Engineer: An arginine on a helix, with acidic residues close by, stands out on this target, the DUF2442 domain-containing protein from Hymenobacteraceae. Here are the sequences we start from.

Target: MKFIVIPPAAKASSQYVRVESAQLVAPYTLAITFNTGETRTVDFGPFLRASHHPAVRAYLDEARFQEFEVVGGNLNWHDYDLIFPVADLYAGSIS

Starting antibody Fv, heavy-chain and light-chain variable domains: VH: EVQLQESGPSLVKPSQTLSLTCSVTGDSITSSSWSWIRKFPGNKLEYMGYIDSLGSTYYHPSLKSRISITRDTSKNQHYLQLSSVTTEDTATYYCANLSHGYWGEGTLVTVSA VL: DIVLTQSPATLSVTPGDSVSLSCRASQSVGVLLHWYQQKSHESPRLLIKYASTLMSGIPSRFSGSGSGTDFTLSINSVETEDFGMYFCQQNEKQPKTFGGGTKLEIK

Predicted complex (target, then binder):
Amino acid sequence: MKFIVIPPAAKASSQYVRVESAQLVAPYTLAITFNTGETRTVDFGPFLRASHHPAVRAYLDEARFQEFEVVGGNLNWHDYDLIFPVADLYAGSIS
Amino acid sequence: EVQLQESGPSLVKPSQTLSLTCSVTGDSITSSSWSWIRKFPGNKLEYMGYIDSLGSTYYHPSLKSRISITRDTSKNQHYLQLSSVTTEDTATYYCANLSHGYWGEGTLVTVSA
Amino acid sequence: DIVLTQSPATLSVTPGDSVSLSCRASQSVGVLLHWYQQKSHESPRLLIKYASTLMSGIPSRFSGSGSGTDFTLSINSVETEDFGMYFCQQNEKQPKTFGGGTKLEIK
Repeated sequence: MKFIVIPPAAKASSQYVRVESAQLVAPYTLAITFNTGETRTVDFGPFLRASHHPAVRAYLDEARFQEFEVVGGNLNWHDYDLIFPVADLYAGSIS
Repeated sequence: EVQLQESGPSLVKPSQTLSLTCSVTGDSITSSSWSWIRKFPGNKLEYMGYIDSLGSTYYHPSLKSRISITRDTSKNQHYLQLSSVTTEDTATYYCANLSHGYWGEGTLVTVSA
Repeated sequence: DIVLTQSPATLSVTPGDSVSLSCRASQSVGVLLHWYQQKSHESPRLLIKYASTLMSGIPSRFSGSGSGTDFTLSINSVETEDFGMYFCQQNEKQPKTFGGGTKLEIK
């Protein structure tokens, strides 16, 4: 079962911010570098703890959370089981 | 309080299978990942592998042909099997939750003819 | 495999001394470097996660620093309960690996 966090509804490609790399720096916390050259630190812990969806809460297992990849300019967990809009990662607005 | 306890035979003969049980109390084994680590004579620690909250496993490449980590969620236990042991497998074996830093007491397993 | 080299292998000190223990990684591990203490006849005890984050219940005389390849565990004013083995552990790449340890002993 796939569980996808809402994709962006805004104009595609008007501002194409892409994830270039990500590094785990604390529990559930990634330092994400974008194609703009900027790095944002995003803590996913609050989102994971607030979720009532078992598929999302499975990422409270730190070993599973660490299995993120950068694919197609975005973070991707386990073939899109967990994914966030790049704009939300860039703004730090994880909900 | 989360507690981990290893159990199993302390003496195993070469070519046999080493089998250990980790019993966990104070938390469900489906809530996180659980690891096996061994400490050789001379204080060298080797990470052996883990089983995650969903039952998926990772094994150290040097052990992959001989190691199996399994679980029984109804007993809240996970298990280590290491086949075809030699005297070089003599070590203290620990189960652990590395995310929280919880370790069992460890159990010495001697492989001797 | 990422090799973690700890130095010195043994550190002989008097209670009240301040000490630093080194861990060097063969390639960058970012901040995914953790420190454990293991006293005689005890299980390892996690002191520091992520290079510098002190675990709850660990005395403030312990601190960690570093990133990339060079890491330090510092103990300000060693107490008698601090003697034992200290290990670093990296969690950046599989397989996870441990350093060879530093034995902290009474002079």

Analyst: That arginine is Arg64, with Asp61, Glu62 and Glu67 as its acidic company. A strand carrying Gln23, Leu24, Val25 and Ala26 completes much of the site. In the starting model, heavy-chain Asp52 forms a salt bridge with Arg64, while light-chain Leu32 and Tyr50 cover the strand. Numbering is sequential along each chain. Both the structures and the binding changes are computed by a model that scores predicted interfaces; nothing here is measured.

Engineer: Start with heavy-chain Ser56Arg, in CDR-H2. The serine has no lasting contact with the target. Classify the substitution's effect on binding: increased, decreased or unchanged?

Analyst: Decreased, and by a large margin, in the prediction. The model finds no reliable placement for Arg56, so no new contacts can be read. A plausible reason is that a long, positive side chain is unwelcome near the target's own Arg64. The starting design stays the reference.

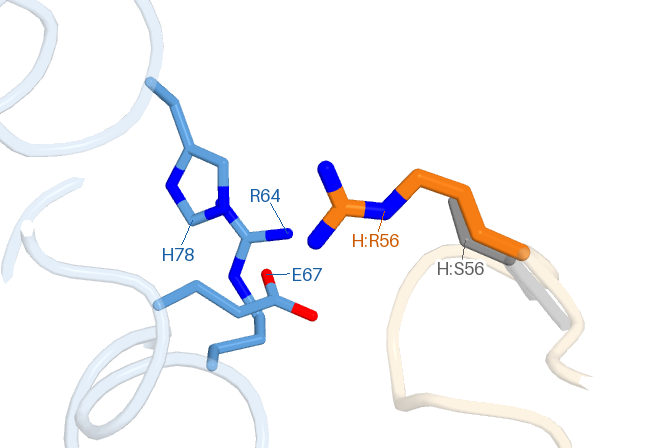
Heavy-chain Ser56Arg laid onto the earlier design's pose, with the old side chain gray, the new one orange, and target Arg64, Glu67 and His78 blue. These views use one predicted model apiece and draw its polar contacts as dashes; the description keeps to bonds found in a majority of the models.

Engineer: Now the light chain: Leu32Phe + Asn91Gly. Leu32, in CDR-L1, packs against target Leu24. Asn91, in CDR-L3, hydrogen-bonds Gln66 through both backbone and side chain. Should I expect a boost?

Analyst: No, expect a steep decline, according to the model. Neither new residue gets a dependable pose. Glycine has no side chain to offer Gln66, and phenylalanine is bulkier than leucine; either could contribute, and this mutant can't separate them. The reference is unchanged.

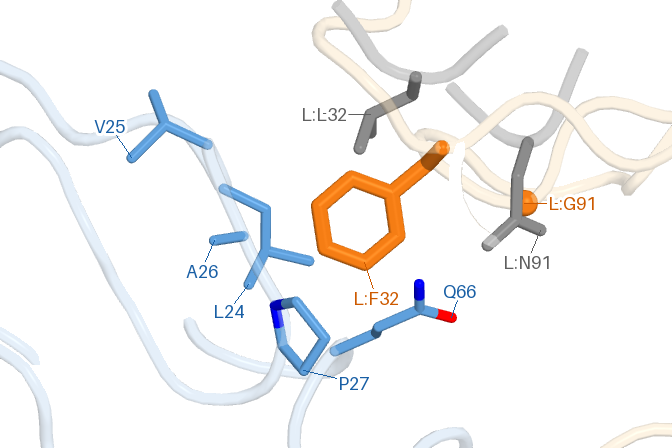
Light-chain Leu32Phe and Asn91Gly, shown with target Leu24, Val25, Ala26, Pro27 and Gln66.

Engineer: If light-chain Leu32Val were the only difference from the reference, would binding remain the same? The leucine's contact is still that packing on Leu24.

Analyst: No, it would decrease sharply, by prediction. Again the modelled interface is too uncertain to read contacts from. Valine is also greasy but smaller, so it probably covers less of the strand. Leu32 stays.

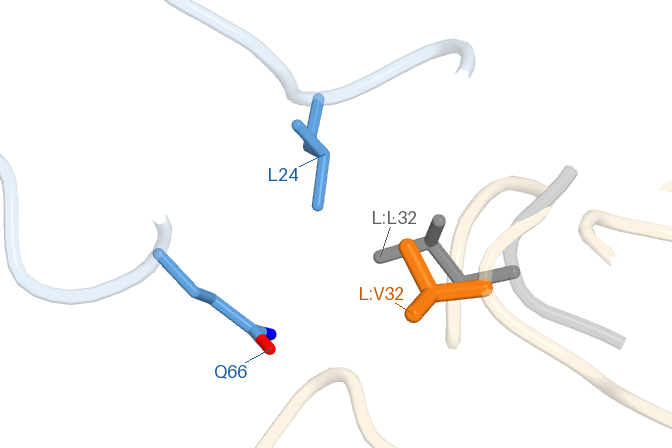
Light-chain Leu32Val, shown with target Leu24 and Gln66.

Engineer: Next is light-chain Gln94Lys, in CDR-L3. Gln94 makes no stable contact with the target. How would you classify the effect?

Analyst: Increased, in the model's ranking. Lys94 forms a salt bridge with target Glu67, and pairing opposite charges is the likely reason. The substitution is carried forward, so the reference now has Lys94.

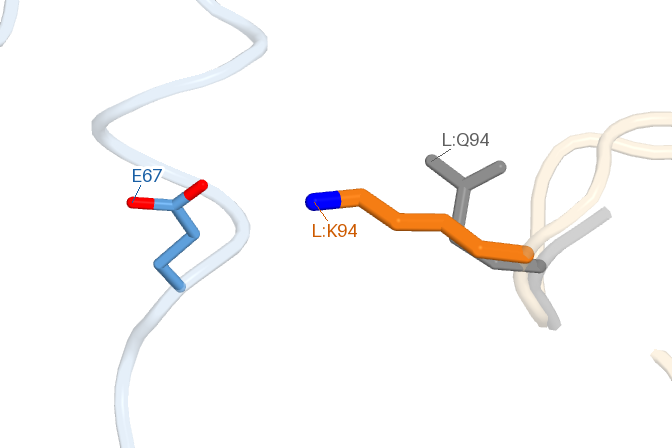
Light-chain Gln94Lys, shown with target Glu67.

Engineer: On that reference, take heavy-chain Asp52Asn + Ser56Arg, both in CDR-H2. Asp52 packs on Arg64 and forms a salt bridge with it, though it also sits near the like-charged Asp61. Ser56 still touches nothing steadily. Is a boost likely?

Analyst: No, a large decline is predicted. No trustworthy arrangement emerges for either residue. Asparagine has no charge to pair with Arg64, which may hurt, but Ser56Arg already scored poorly alone, so the asparagine's share is unknown. Neither is kept.

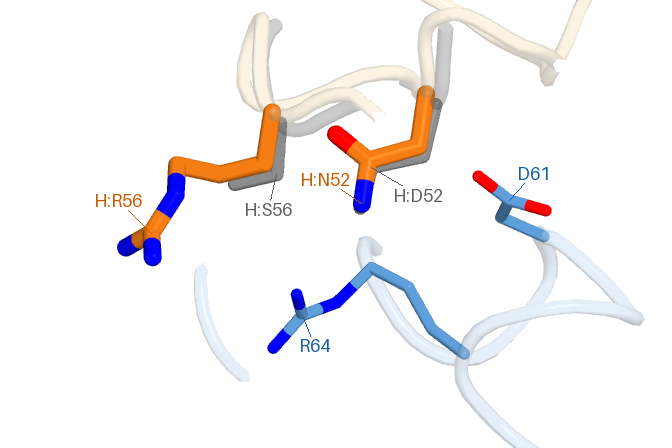
Heavy-chain Asp52Asn and Ser56Arg laid onto the earlier design's pose, with target Asp61 and Arg64.

Engineer: Consider heavy-chain Ser99Thr + light-chain Leu32Val. Ser99, in CDR-H3, packs on Glu62; Leu32 packs on Leu24. With only these differences from the reference, would binding hold steady?

Analyst: No, it is expected to decrease. Thr99 and Val32 keep the same packing partners, so the contact list doesn't explain the drop. Valine's smaller surface is a reasonable suspect, since it also lowered predicted binding alone. The reference stands.

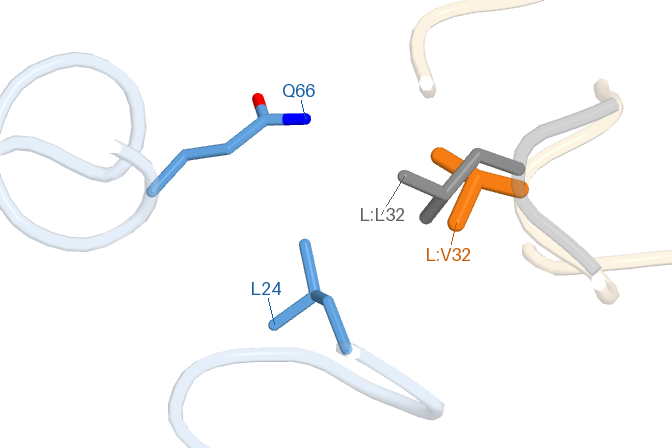
Light-chain Leu32Val, shown with target Leu24 and Gln66.

Engineer: Heavy-chain Ser56Arg + light-chain Glu92Ser, then. Ser56 has no steady contact, and Glu92, in CDR-L3, only grazes Gln66. Increased, decreased or unchanged?

Analyst: Decreased, again by a lot, in the prediction. Neither new side chain can be placed with any assurance. Arg56 may once more clash in charge with Arg64, and its presence hides whatever Glu92Ser does. Both are dropped.

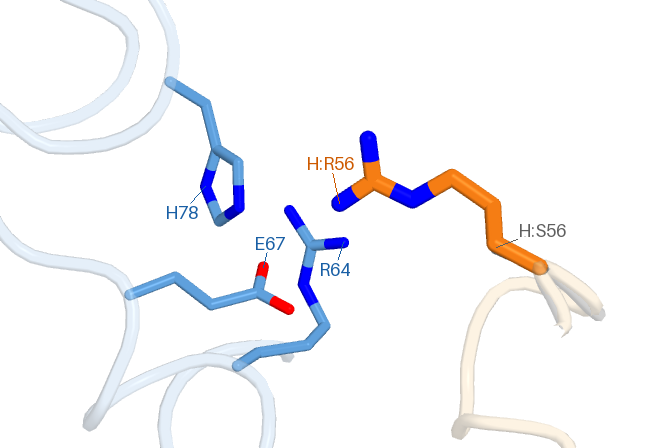
Heavy-chain Ser56Arg laid onto the earlier design's pose, with target Arg64, Glu67 and His78.

Engineer: Here is heavy-chain Ser99Thr + light-chain Glu92Ser. Ser99 packs on Glu62, and Glu92 makes only that slight contact with Gln66. Should I expect better binding?

Analyst: Yes, a boost is likely, the model says. The whole pose shifts. Ser92 hydrogen-bonds the Gln23 side chain and the Leu24 backbone, while its own backbone bonds Gln66. Thr99 loses steady contact, and light-chain Lys49 gives up a salt bridge with Glu62. A small polar residue seems to suit this polar patch, but the pair was never split, so the credit is shared. Both substitutions join the reference.

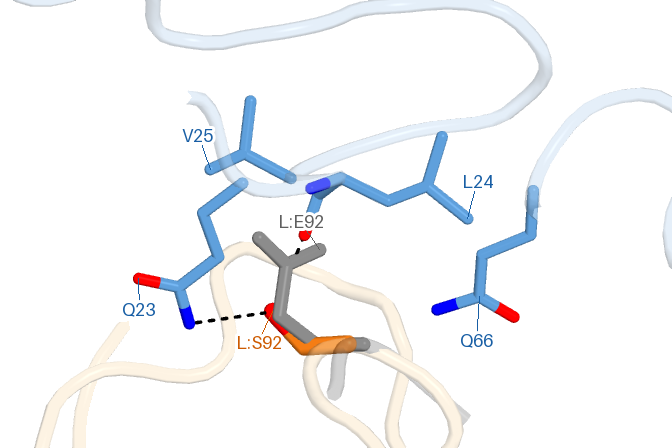
Light-chain Glu92Ser, with the old binder laid onto the new pose and target Gln23, Leu24, Val25 and Gln66 shown.

Engineer: The pose has moved, so heavy-chain Ser56Arg is worth asking about again. Ser56 now lies at the fringe of Arg64, Glu67 and His78. As the only difference, would it leave binding the same?

Analyst: No, it would decrease greatly, by prediction. Arg56 still has no believable pose. Repulsion from Arg64 remains the simplest inference, even with Glu67 nearby. Ser56 stays.

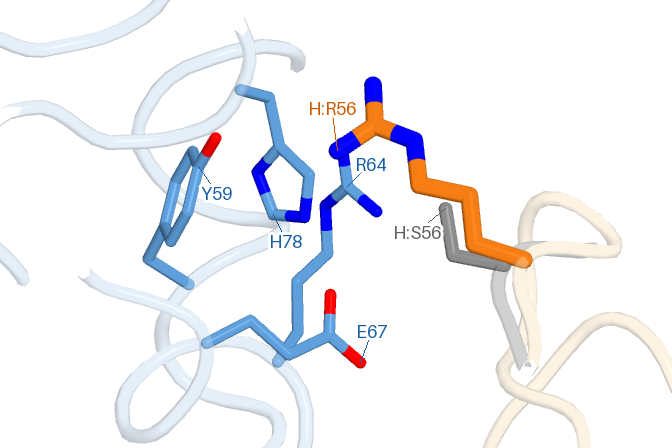
Heavy-chain Ser56Arg laid onto the earlier design's pose, with target Tyr59, Arg64, Glu67 and His78.

Engineer: Classify heavy-chain Asp52Leu. Asp52 packs on Arg64 and holds its salt bridge there, with like-charged Glu67 close by.

Analyst: Decreased, with a large predicted loss. Leu52 packs on Glu67 instead. The Arg64 salt bridge is gone, as are heavy-chain Ser53's hydrogen bond to Asp61 and Leu54's packing on Arg64. An uncharged, greasy side chain can't answer Arg64's charge, which probably matters most. Asp52 is retained.

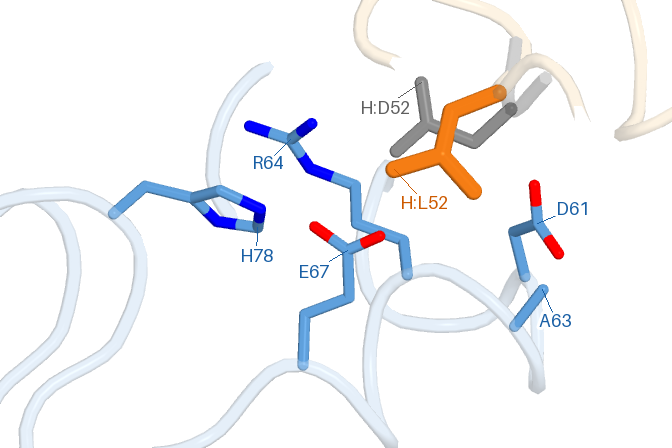
Heavy-chain Asp52Leu, shown with target Asp61, Ala63, Arg64, Glu67 and His78.

Engineer: In the light chain, Leu32Val + Ser92Asp. Leu32 now packs on Leu24, Val25 and Ala26; Ser92 holds the hydrogen bonds to Gln23, Leu24 and Gln66. Would this mutant bind better?

Analyst: No, expect a marked decline in the computed ranking. Val32 reaches only Leu24, and Asp92 merely brushes Gln66. Less greasy cover and lost hydrogen bonds both fit the result, but their shares can't be divided. The reference keeps Leu32 and Ser92.

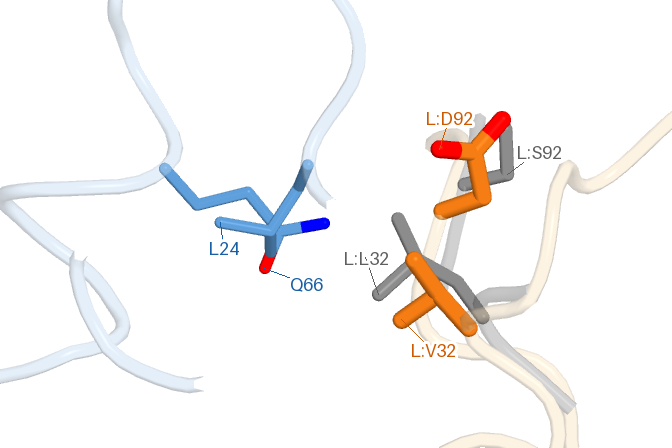
Light-chain Leu32Val and Ser92Asp, with the old binder laid onto the new pose and target Leu24 and Gln66 shown.

Engineer: Suppose heavy-chain Ser33Met + Asp52Lys were the only differences. Ser33, in CDR-H1, hydrogen-bonds Asp61, and Asp52 pairs with Arg64. Does binding remain the same?

Analyst: No, it is predicted to decrease. Met33 packs on Gln66 and Glu67. Lys52 finds a salt bridge with Glu69 and a hydrogen bond to the Glu67 backbone, but heavy-chain Tyr50 loses its contacts with Ala63 and its hydrogen bond to Glu67. Lysine can't pair with Arg64, a likely cost, though the methionine may share the blame. Neither is adopted.

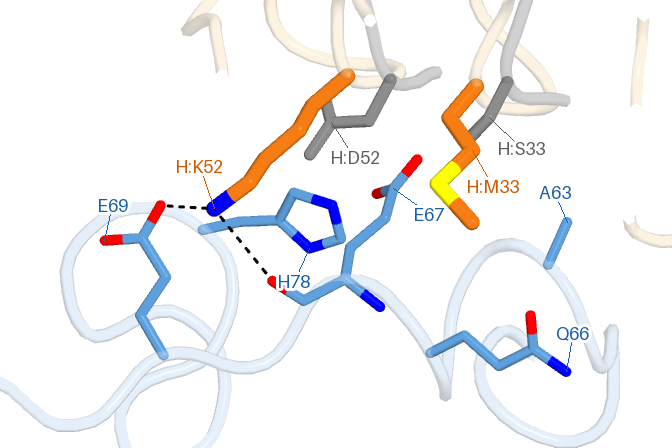
Heavy-chain Asp52Lys and Ser33Met, with the old binder laid onto the new pose and target Ala63, Gln66, Glu67, Glu69 and His78 shown.

Engineer: What about light-chain Asn91Ser + Lys96Arg, both in CDR-L3? Asn91 now bonds Gln66 through its backbone alone, and Lys96 has no steady contact. Increased, decreased or unchanged?

Analyst: Increased, by prediction. Ser91 keeps the backbone bond, and Arg96 adds a hydrogen bond to Gln66, while Lys94 loses one to the Gln66 backbone. Arginine's polar reach may help, but the two substitutions are untested apart. Both enter the reference.

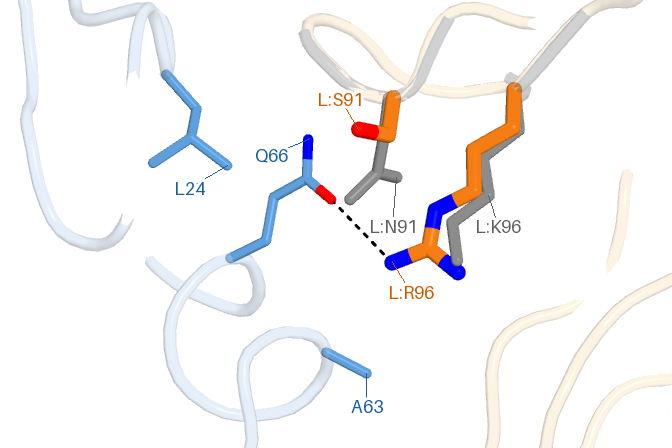
Light-chain Asn91Ser and Lys96Arg, shown with target Leu24, Ala63 and Gln66.

Engineer: Light-chain Leu32Tyr + Lys94Ser is next. Leu32 packs on Leu24, Val25 and Ala26; Lys94 now packs on Gln66. Should I expect a gain?

Analyst: No, a large drop is expected. Tyr32 packs on Leu24 and Gln66 and hydrogen-bonds the Gln66 backbone, while Ser94 has no steady contact. The pose shifts, costing heavy-chain Tyr50 and Asp52 some of their contacts with the helix. The bulkier, more polar tyrosine may disturb the fit, but Lys94Ser is a possible cause too. The reference holds.

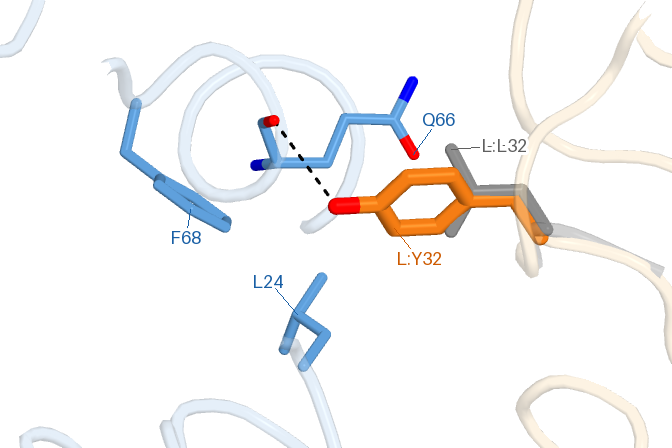
Light-chain Leu32Tyr, with the old binder laid onto the new pose and target Leu24, Gln66 and Phe68 shown.

Engineer: And heavy-chain Thr99Leu + light-chain Lys94Ser? Thr99 has no steady contact, and Lys94 packs on Gln66. If nothing else differed, would binding be the same?

Analyst: No, the model has it decreasing. Leu99 packs on Glu62 and Ser94 hydrogen-bonds Glu67, while heavy-chain Ser53 loses its packing on Asp61. Those mixed changes don't clearly explain the decline. Neither substitution is kept.

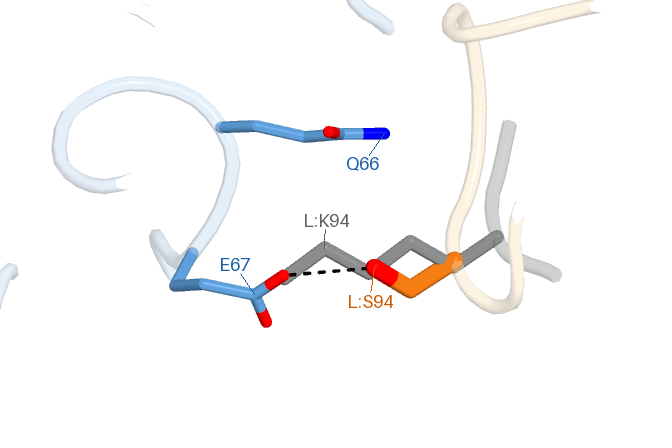
Light-chain Lys94Ser, shown with target Gln66 and Glu67.

Engineer: Which design is the overall best?

Analyst: The reference carrying heavy-chain Ser99Thr and light-chain Gln94Lys, Glu92Ser, Asn91Ser and Lys96Arg. Its predicted binding is far better than the starting design's.

Final design: VH: EVQLQESGPSLVKPSQTLSLTCSVTGDSITSSSWSWIRKFPGNKLEYMGYIDSLGSTYYHPSLKSRISITRDTSKNQHYLQLSSVTTEDTATYYCANLTHGYWGEGTLVTVSA VL: DIVLTQSPATLSVTPGDSVSLSCRASQSVGVLLHWYQQKSHESPRLLIKYASTLMSGIPSRFSGSGSGTDFTLSINSVETEDFGMYFCQQSSKKPRTFGGGTKLEIK

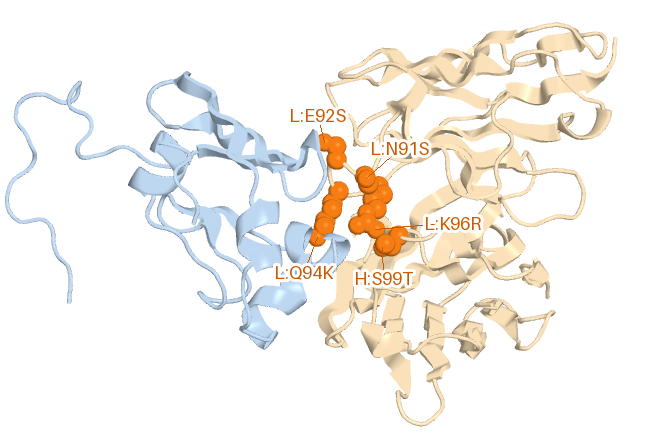
The whole final complex, with the target pale blue, the binder pale orange, and the side chains that differ from the start as orange spheres.

Engineer: So what does this target want from a binder?

Analyst: The predictions favor a negative charge at heavy-chain 52, facing Arg64. Leucine there fails alone; asparagine and lysine fail only in company, so their cases are weaker. At heavy-chain 56 they favor small, polar serine, which hydrogen-bonds Arg64 in the final model, and they disfavor arginine in every mutant that carries it.

Against the strand, light-chain 32 favors leucine. Valine loses alone, while phenylalanine and tyrosine lose in pairs. Light-chain 92 appears to suit a small polar serine that reaches Gln23, Leu24 and Gln66, though that gain came with Ser99Thr. Light-chain 94 favors lysine over glutamine; serine there appears only in losing pairs. Ser91 and Arg96 both meet Gln66, but their benefit is known only jointly.

Heavy-chain Tyr50 and Ser53, which contact Ala63, Glu67 and Asp61, look worth keeping on contacts alone, since neither was varied. What to avoid is added positive charge beside Arg64, loss of the acid that pairs with it, and trimming the greasy cover over Leu24.